Sequence changes in a minibinder designed against a Pseudomonas corrugata protein

The target was the filamentous hemagglutinin N-terminal domain-containing protein of Pseudomonas corrugata, possibly a single domain of it.

Target sequence: PYGITCNGCGFINTPQATLTTGKPIVENGQVSRYQVDQGSVTVEGAGLNATNVDRFEIITRSAKINAEIQAKNLTIVAGR

Starting binder, 73 residues: SDDDDDDDSVRLKIRLPPGTERLQLNLPGLEINLKNVNADEINIVIHVDREDAEEIIKKVKKLFPDAEVEILD

Predicted starting complex, target first:
């Protein structure tokens, strides 16, 4: 089982950050979307602090958020 | 038909109002148990079976009456 677990995660200053278990699909030299077949993102313990980014995304097959999240714009994409 | 029907699911976009501090939501593929979320904007996009979509929308609207819920084909 493929997965990412955040326990006290932080991010550097950047306009956008994406935490994903998916594979990037590149079109015209740019990532156009993520192909998510499996995997999970779990936020637990000390949680996740993404206040240094303007937009934060989690893109995964399954998301389990059981801790504090601090962010500016939070988007969670879960499922197939 | 010629349509690709290997996926009988839809995407639901749930936009929560600014100032949401608690978020407890259990949906297919998504388990959120937060008593302290601090975000200006929260968007949740989930994939659900098309036949379950209306029930899930009702559940979300009952839990978050001010939330906007949109079906993304």
């Amino acid at each position: 089982p493929y997965g990412i677990t955040c326990n006290g995660c932080g991010f550097i200053n950047t306009p956008q950050a994406t935490l994903t278990t998916g594979k990037p699909i590149v079109e015209n030299g740019q990532v156009s979307r993520y192909q998510v077949d499996q995997g999970s993102v779990t936020v637990e313990g000390a949680g996740l602090n993404a206040t240094n980014v303007d937009r934060f995304e989690i893109i995964t097959r399954s998301a389990k958020i059981n801790a504090e999240i601090q962010a500016k714009n939070l988007t969670i994409v879960a499922g197939r | 038909s010629d349509d690709d029907d290997d996926d009988d699911s839809v995407r639901l976009k749930i936009r929560l109002p600014p100032g949401t501090e608690r978020l407890q939501l259990n949906l297919p593929g998504l388990e959120i148990n937060l008593k302290n979320v601090n975000a200006d904007e929260i968007n949740i996009v989930i994939h659900v079976d098309r036949e379950d979509a209306e029930e899930i929308i009702k559940k979300v609207k009952k839990l978050f009456p001010d939330a906007e819920v949109e079906i993304l084909d």

All structures were modeled, and every statement about binding is a prediction drawn from them rather than a measurement.

The first mutant, Asp7Ser/Glu31Arg, was predicted to bind more poorly than the starting design. Binder position 7 made no steady target contact in either form. Glu31, on a binder strand, had rested against target Lys64 and formed backbone hydrogen bonds with target Ala63 and Ile65. Arg31 lost the Ile65 bond and placed a positive charge near Lys64, so repulsion was a plausible cause. The starting sequence remained the working design.

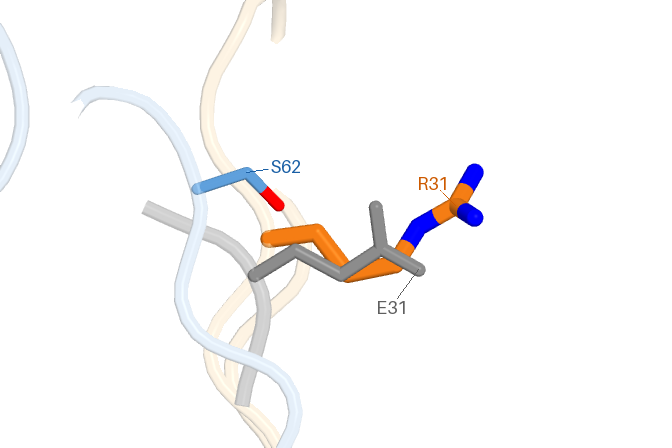
Glu31Arg near target Ser62, with the old binder superposed on the new pose, the old side chain in gray, the new in orange and target residues in blue. Dashes in these pictures mark polar contacts in a single prediction; the text counts only contacts that most of the models share.

Leu30Gln left predicted binding as it was. Binder Leu30 had lain against target Ala78; glutamine kept that contact, touched Ser62 and hydrogen-bonded to the backbone of Arg61 and Ala63. Nonpolar contacts nearby were rearranged and binder Gly29 lost its bond to target Ala63, perhaps offsetting the new bonds. The change was not kept.

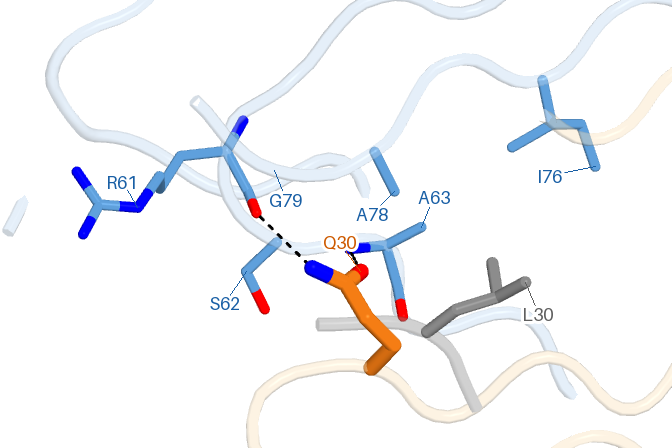
Leu30Gln with target Arg61, Ser62, Ala63, Ile76, Ala78 and Gly79.

For Asp6Gly/Asn36Thr, computed binding was steady, and neither change was retained. Binder position 6 had no lasting target contact. Thr36 still touched target Glu68 but lacked the hydrogen bond Asn36 had made to it, suggesting that this bond contributed little.

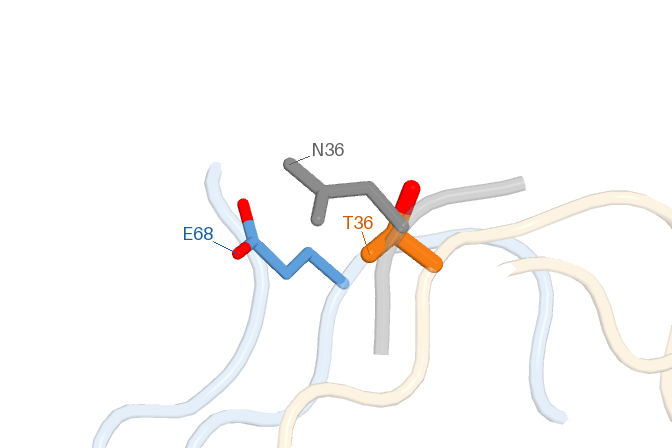
Asn36Thr beside target Glu68.

Predicted affinity following Asp7Ser/Leu30Lys turned out essentially unchanged, and the mutant was set aside. Binder Lys30 met target Ala78 as leucine had, presumably through its hydrocarbon stem, while the surrounding backbone bonds shifted partners. Ser7 again made no steady contact, and its tolerance here pointed to Arg31 as the likelier liability in the first mutant.

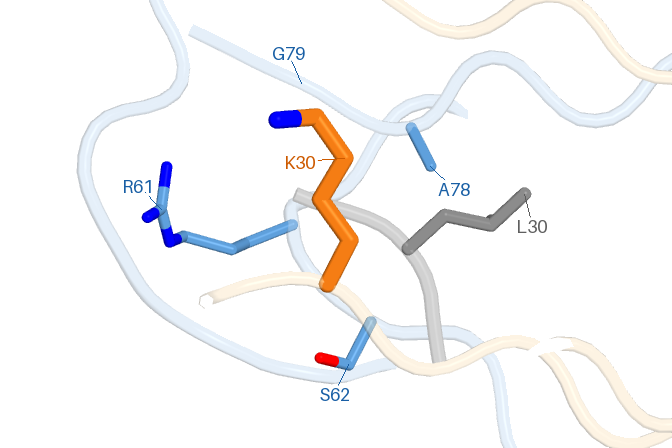
Leu30Lys with target Arg61, Ser62, Ala78 and Gly79, the old binder superposed on the new pose.

Applied to the working design, Asp40Pro was neutral for modeled binding. Proline, which has no backbone amide hydrogen, leaned against target Lys72 from a binder loop, but the backbone bonds from binder residues 40 and 41 to that lysine disappeared. The trade appeared even, and Asp40 stayed.

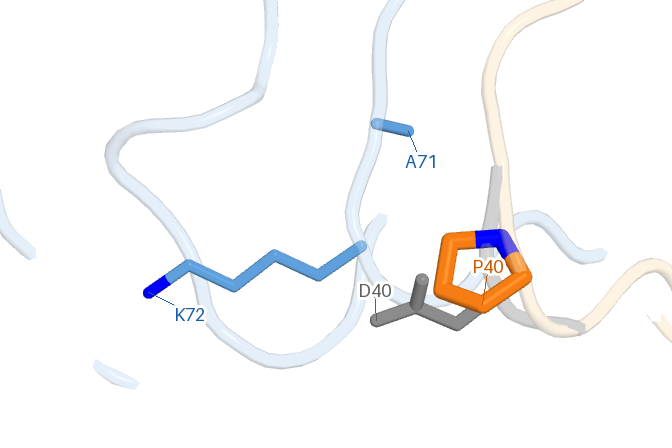
Asp40Pro with target Ala71 and Lys72.

With Leu34Ile, predicted binding improved. Binder Leu34 had touched target Ile65 and the loop residues Ala67 and Glu68, whereas isoleucine contacted Ile65 and Ile69. A β-branched side chain suits a strand, and bridging these target isoleucines may have given a better hydrophobic fit. This mutant became the working design.

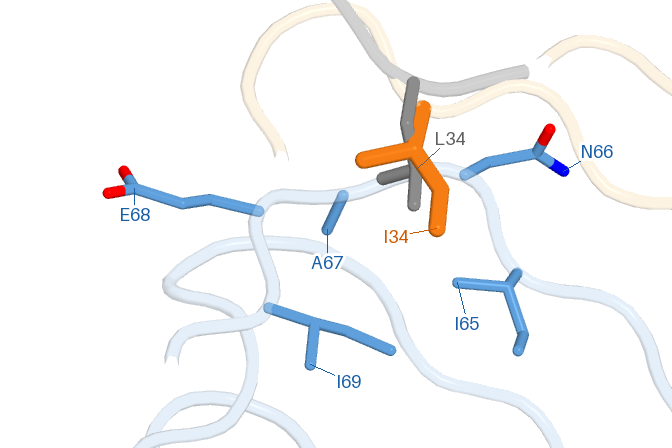
Leu34Ile with target residues Ile65 through Ile69.

The Asn43Thr mutant was expected to bind comparably and was not adopted. Either binder residue formed backbone bonds with target Leu74 and Ile76 and sat against Thr75. Such strand pairing uses main-chain atoms, which probably explained the tolerance.

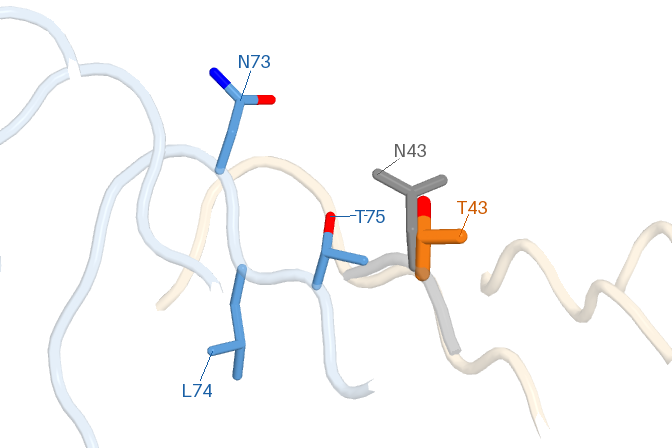
Asn43Thr with target Asn73, Leu74 and Thr75.

Ile46Val neither strengthened nor weakened predicted binding. This binder strand position only grazed target Ala78 with either side chain, so shortening it removed little from the interface, although binder Asp40 no longer rested against target Lys72. Ile46 remained.

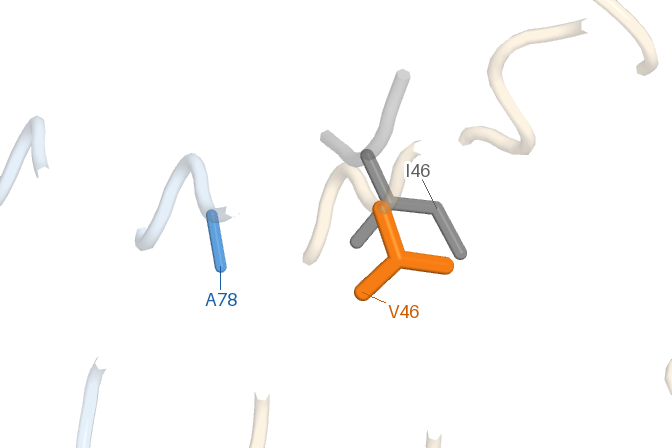
Ile46Val near target Ala78.

For Glu21Ala/Ile34Leu, modeled binding stayed level. Binder loop position 21 had no steady target contact. The restored Leu34 kept target Ile65 but lost Ile69, neighboring backbone bonds shifted, and binder Ile32 reached target Ala78. That rearrangement may have compensated, but the result tempered the case for isoleucine at 34. The working design kept Glu21 and Ile34.

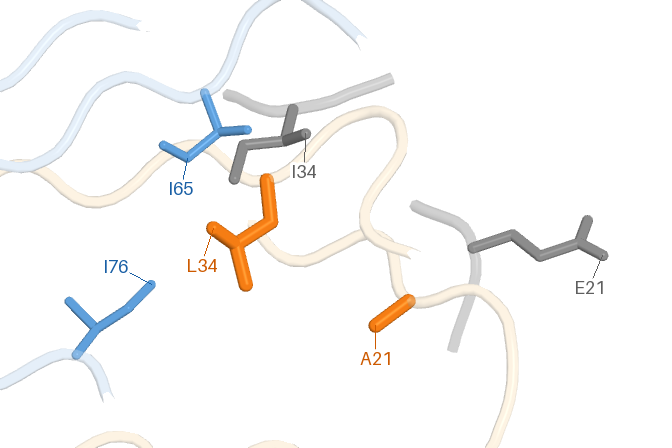
Ile34Leu and Glu21Ala with target Ile65 and Ile76, the old binder superposed on the new pose.

Computed affinity after Val37Ile/Val45Ile was about the same, and both valines stayed. Binder Ile37 brushed target Leu74 as well as Ile69, while Ile45 preserved valine's contact with target Val77 and its backbone bonds to Ile76 and Ala78. Binder Asn36 gained a backbone bond to target Ile69, without evident benefit.

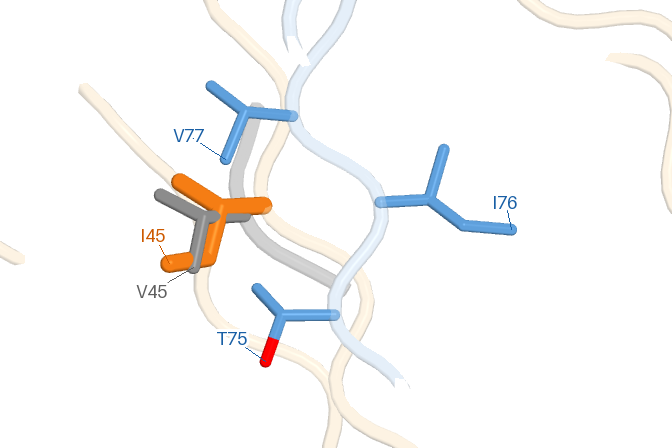
Val45Ile with target Thr75, Ile76 and Val77.

Asn33Asp/Asp40Tyr proved neutral in the prediction and was not carried forward. Binder residue 33 retained its backbone bond to target Ile65, and Tyr40 both bonded to and lay against target Lys72, as aspartate had. A negative charge at 40 thus seemed dispensable despite the adjacent lysine.

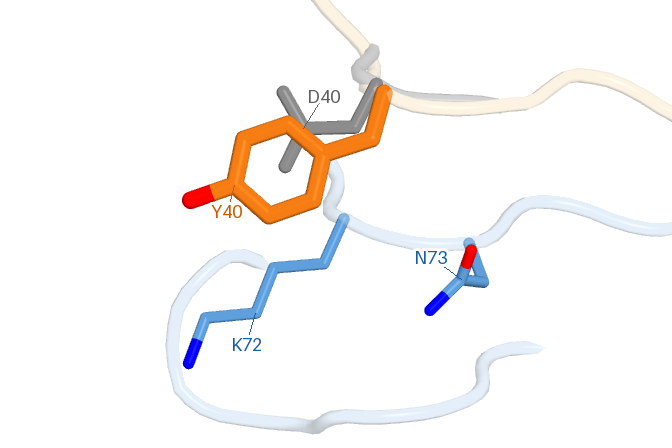
Asp40Tyr with target Lys72 and Asn73.

With Ala39Ser/Ile46Val, predicted binding held steady, and neither change was kept. Binder Ser39 exchanged alanine's nonpolar contact with target Ala71 for hydrogen bonds to the backbone of Ala71 and Lys72, while Val46 remained marginal to target Ala78. The new bonds may only have repaid the cost of removing water from the hydroxyl.

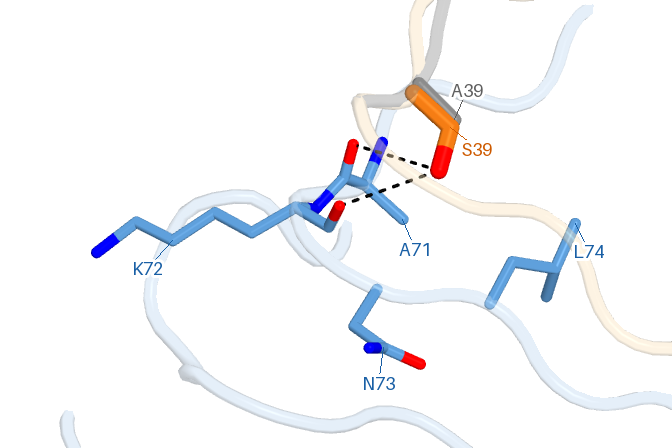
Ala39Ser with target Ala71, Lys72, Asn73 and Leu74.

Binding of the Glu41His mutant was likely to be comparable, so Glu41 stayed. Histidine at this binder strand position reproduced the backbone bonds to target Lys72 and Leu74 and the contact with Asn73, again suggesting that pairing mattered more here than charge.

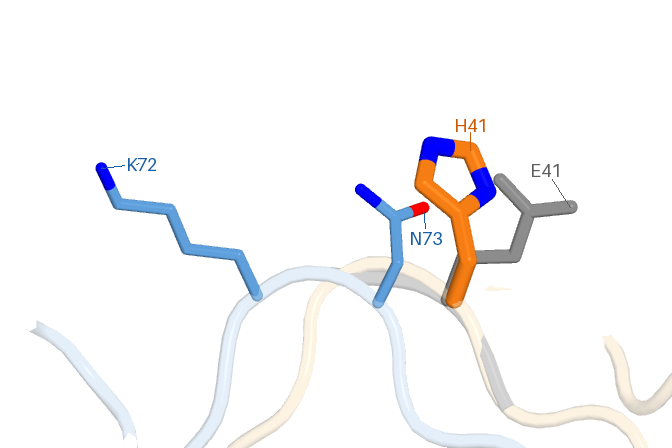
Glu41His with target Lys72 and Asn73.

Gly29Asn/Ile46Val strengthened predicted binding. In a binder loop, Asn29 kept glycine's backbone bond to target Ala63 and added a side chain that reached target Gly79. Val46 still only skimmed target Ala78. Because Ile46Val alone had been neutral in the same background, the gain probably came from Asn29. Both changes entered the working design.

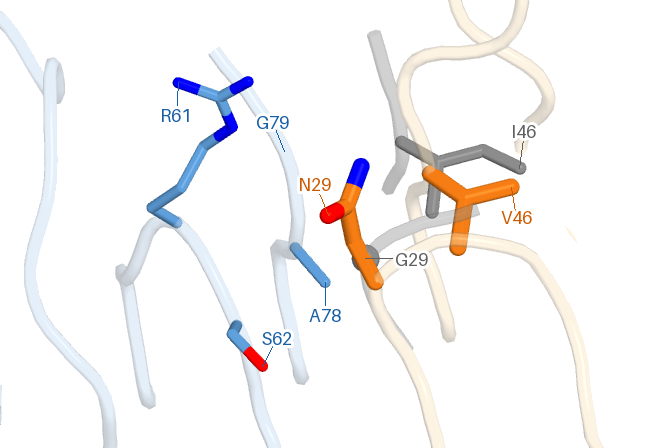
Gly29Asn and Ile46Val with target Arg61, Ser62, Ala78 and Gly79.

For Asp2Glu/Asn33Tyr, computed binding was lower, and the pair was dropped. Binder position 2 had no steady target contact, and Tyr33 maintained the backbone bond to target Ile65. The contacts did not explain the loss, and neither change was tested alone.

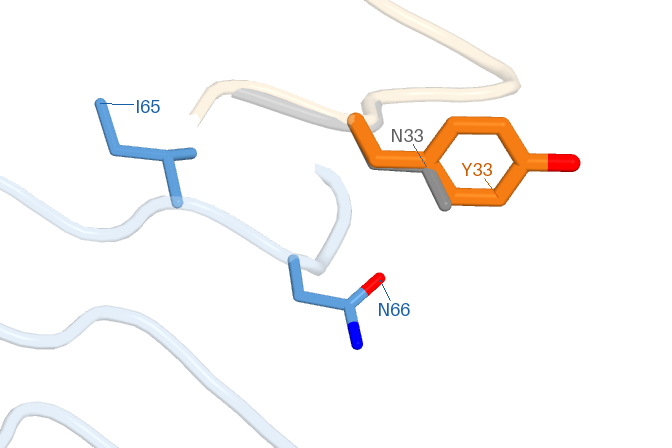
Asn33Tyr with target Ile65 and Asn66.

Predicted affinity following Glu31Met/Ala39Leu turned out lower, so neither was retained. Binder Met31 preserved glutamate's contacts with target Ala63, Lys64 and Ile65, though without its charge. Leu39 reached beyond target Ala71 to Gln70 and Leu74, while binder Asn38 lost its backbone bonds to target Ile69 and Ala71, and binder Ile34 lost touch with Ile69. The bulkier residue at 39 may have pried the strands apart, although its effect was not isolated.

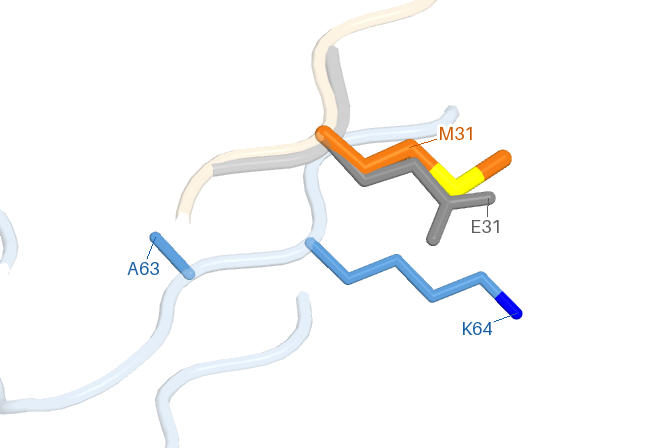
Glu31Met with target Ala63 and Lys64.

Applied to the working design, Leu30Val/Val46Pro favored modeled binding, and both changes were adopted. Binder Val30 made only glancing contact with target Ala63 and Ala78, where leucine had sat firmly against Ala78, and Pro46 remained peripheral to Ala78. These contacts did not account for the gain. Valine's strand preference or proline's rigidity might have helped hold the binder in shape.

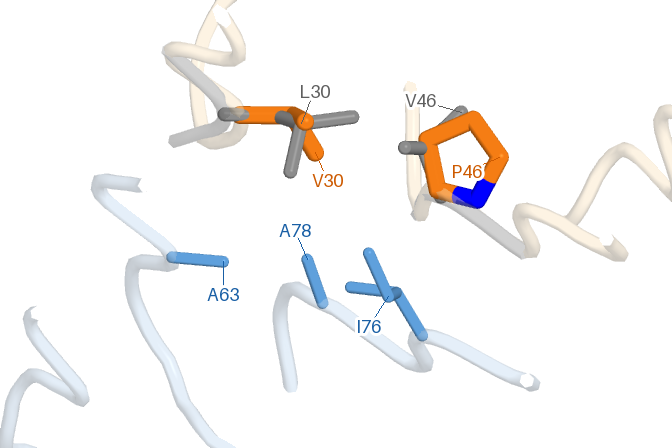
Leu30Val and Val46Pro with target Ala63, Ile76 and Ala78.

With Ile32Leu/Lys35Pro, predicted binding improved. Binder Leu32 kept isoleucine's contact with target Ile65 and extended to Ile76. Loop residue Pro35 settled against target Ala67, where lysine had made no steady contact. Binder Arg11 also gained hydrogen bonds to the backbone of target Ala78 and Gly79, and binder Ile34 reached target Glu68. Fuller nonpolar packing and a stiffer loop were plausible causes, though the changes could not be credited separately. Both joined the working design.

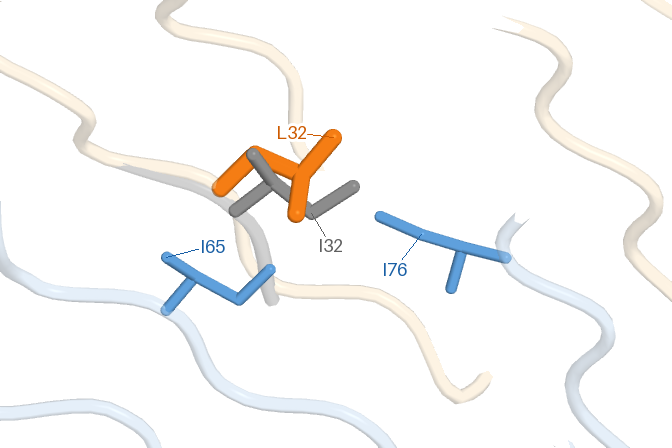
Ile32Leu with target Ile65 and Ile76.

The Glu31Leu/Val45Met mutant was expected to bind comparably and was not kept. Binder Leu31 maintained the backbone bonds and the contact with target Lys64, suggesting that a negative charge was not essential there. Met45 touched target Thr75 in addition to Val77, while binder Arg11 lost its bond to target Gly79.

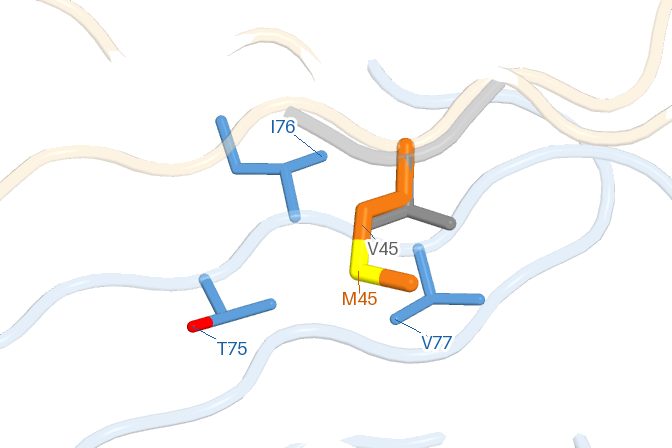
Val45Met with target Thr75, Ile76 and Val77.

The best design carried Gly29Asn/Leu30Val/Ile32Leu/Leu34Ile/Lys35Pro/Ile46Pro. It was predicted to bind far better than the starting design, and its interface was modeled with confidence.

Final sequence: SDDDDDDDSVRLKIRLPPGTERLQLNLPNVELNIPNVNADEINIVPHVDREDAEEIIKKVKKLFPDAEVEILD

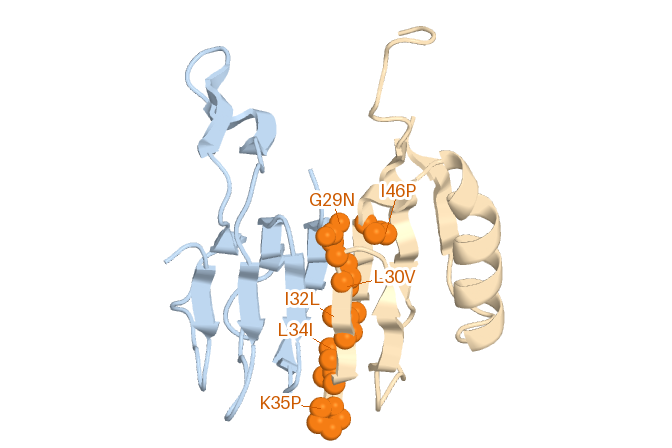
The final complex, with the target in pale blue, the binder in pale orange and side chains that differ from the start as orange spheres.

Overall, the predictions favored a binder that paired its backbone with the target's strands: binder residues 29, 31 and 33 with target Ala63 and Ile65, residues 36 and 38 with Ile69 and Ala71, and residues 40, 41, 43, 45 and 47 with Lys72 through Ala78. Binder Arg11 and His47 added hydrogen bonds to the target backbone around Arg80. Between the paired strands, the favored side chains were aliphatic, with binder Leu32 and Ile34 covering target Ile65, Ile69 and Ile76, and Pro35 against target Ala67. Asparagine was preferred to glycine at binder position 29, and Val30 and Pro46 were favored as a pair. Binder positions 36, 40, 41 and 43 tolerated the substitutions tried, and 45 accepted several nonpolar residues. The predictions argued against a positive charge at binder position 31, beside target Lys64, and more tentatively against bulky residues at 33 and 39, each seen only alongside another change.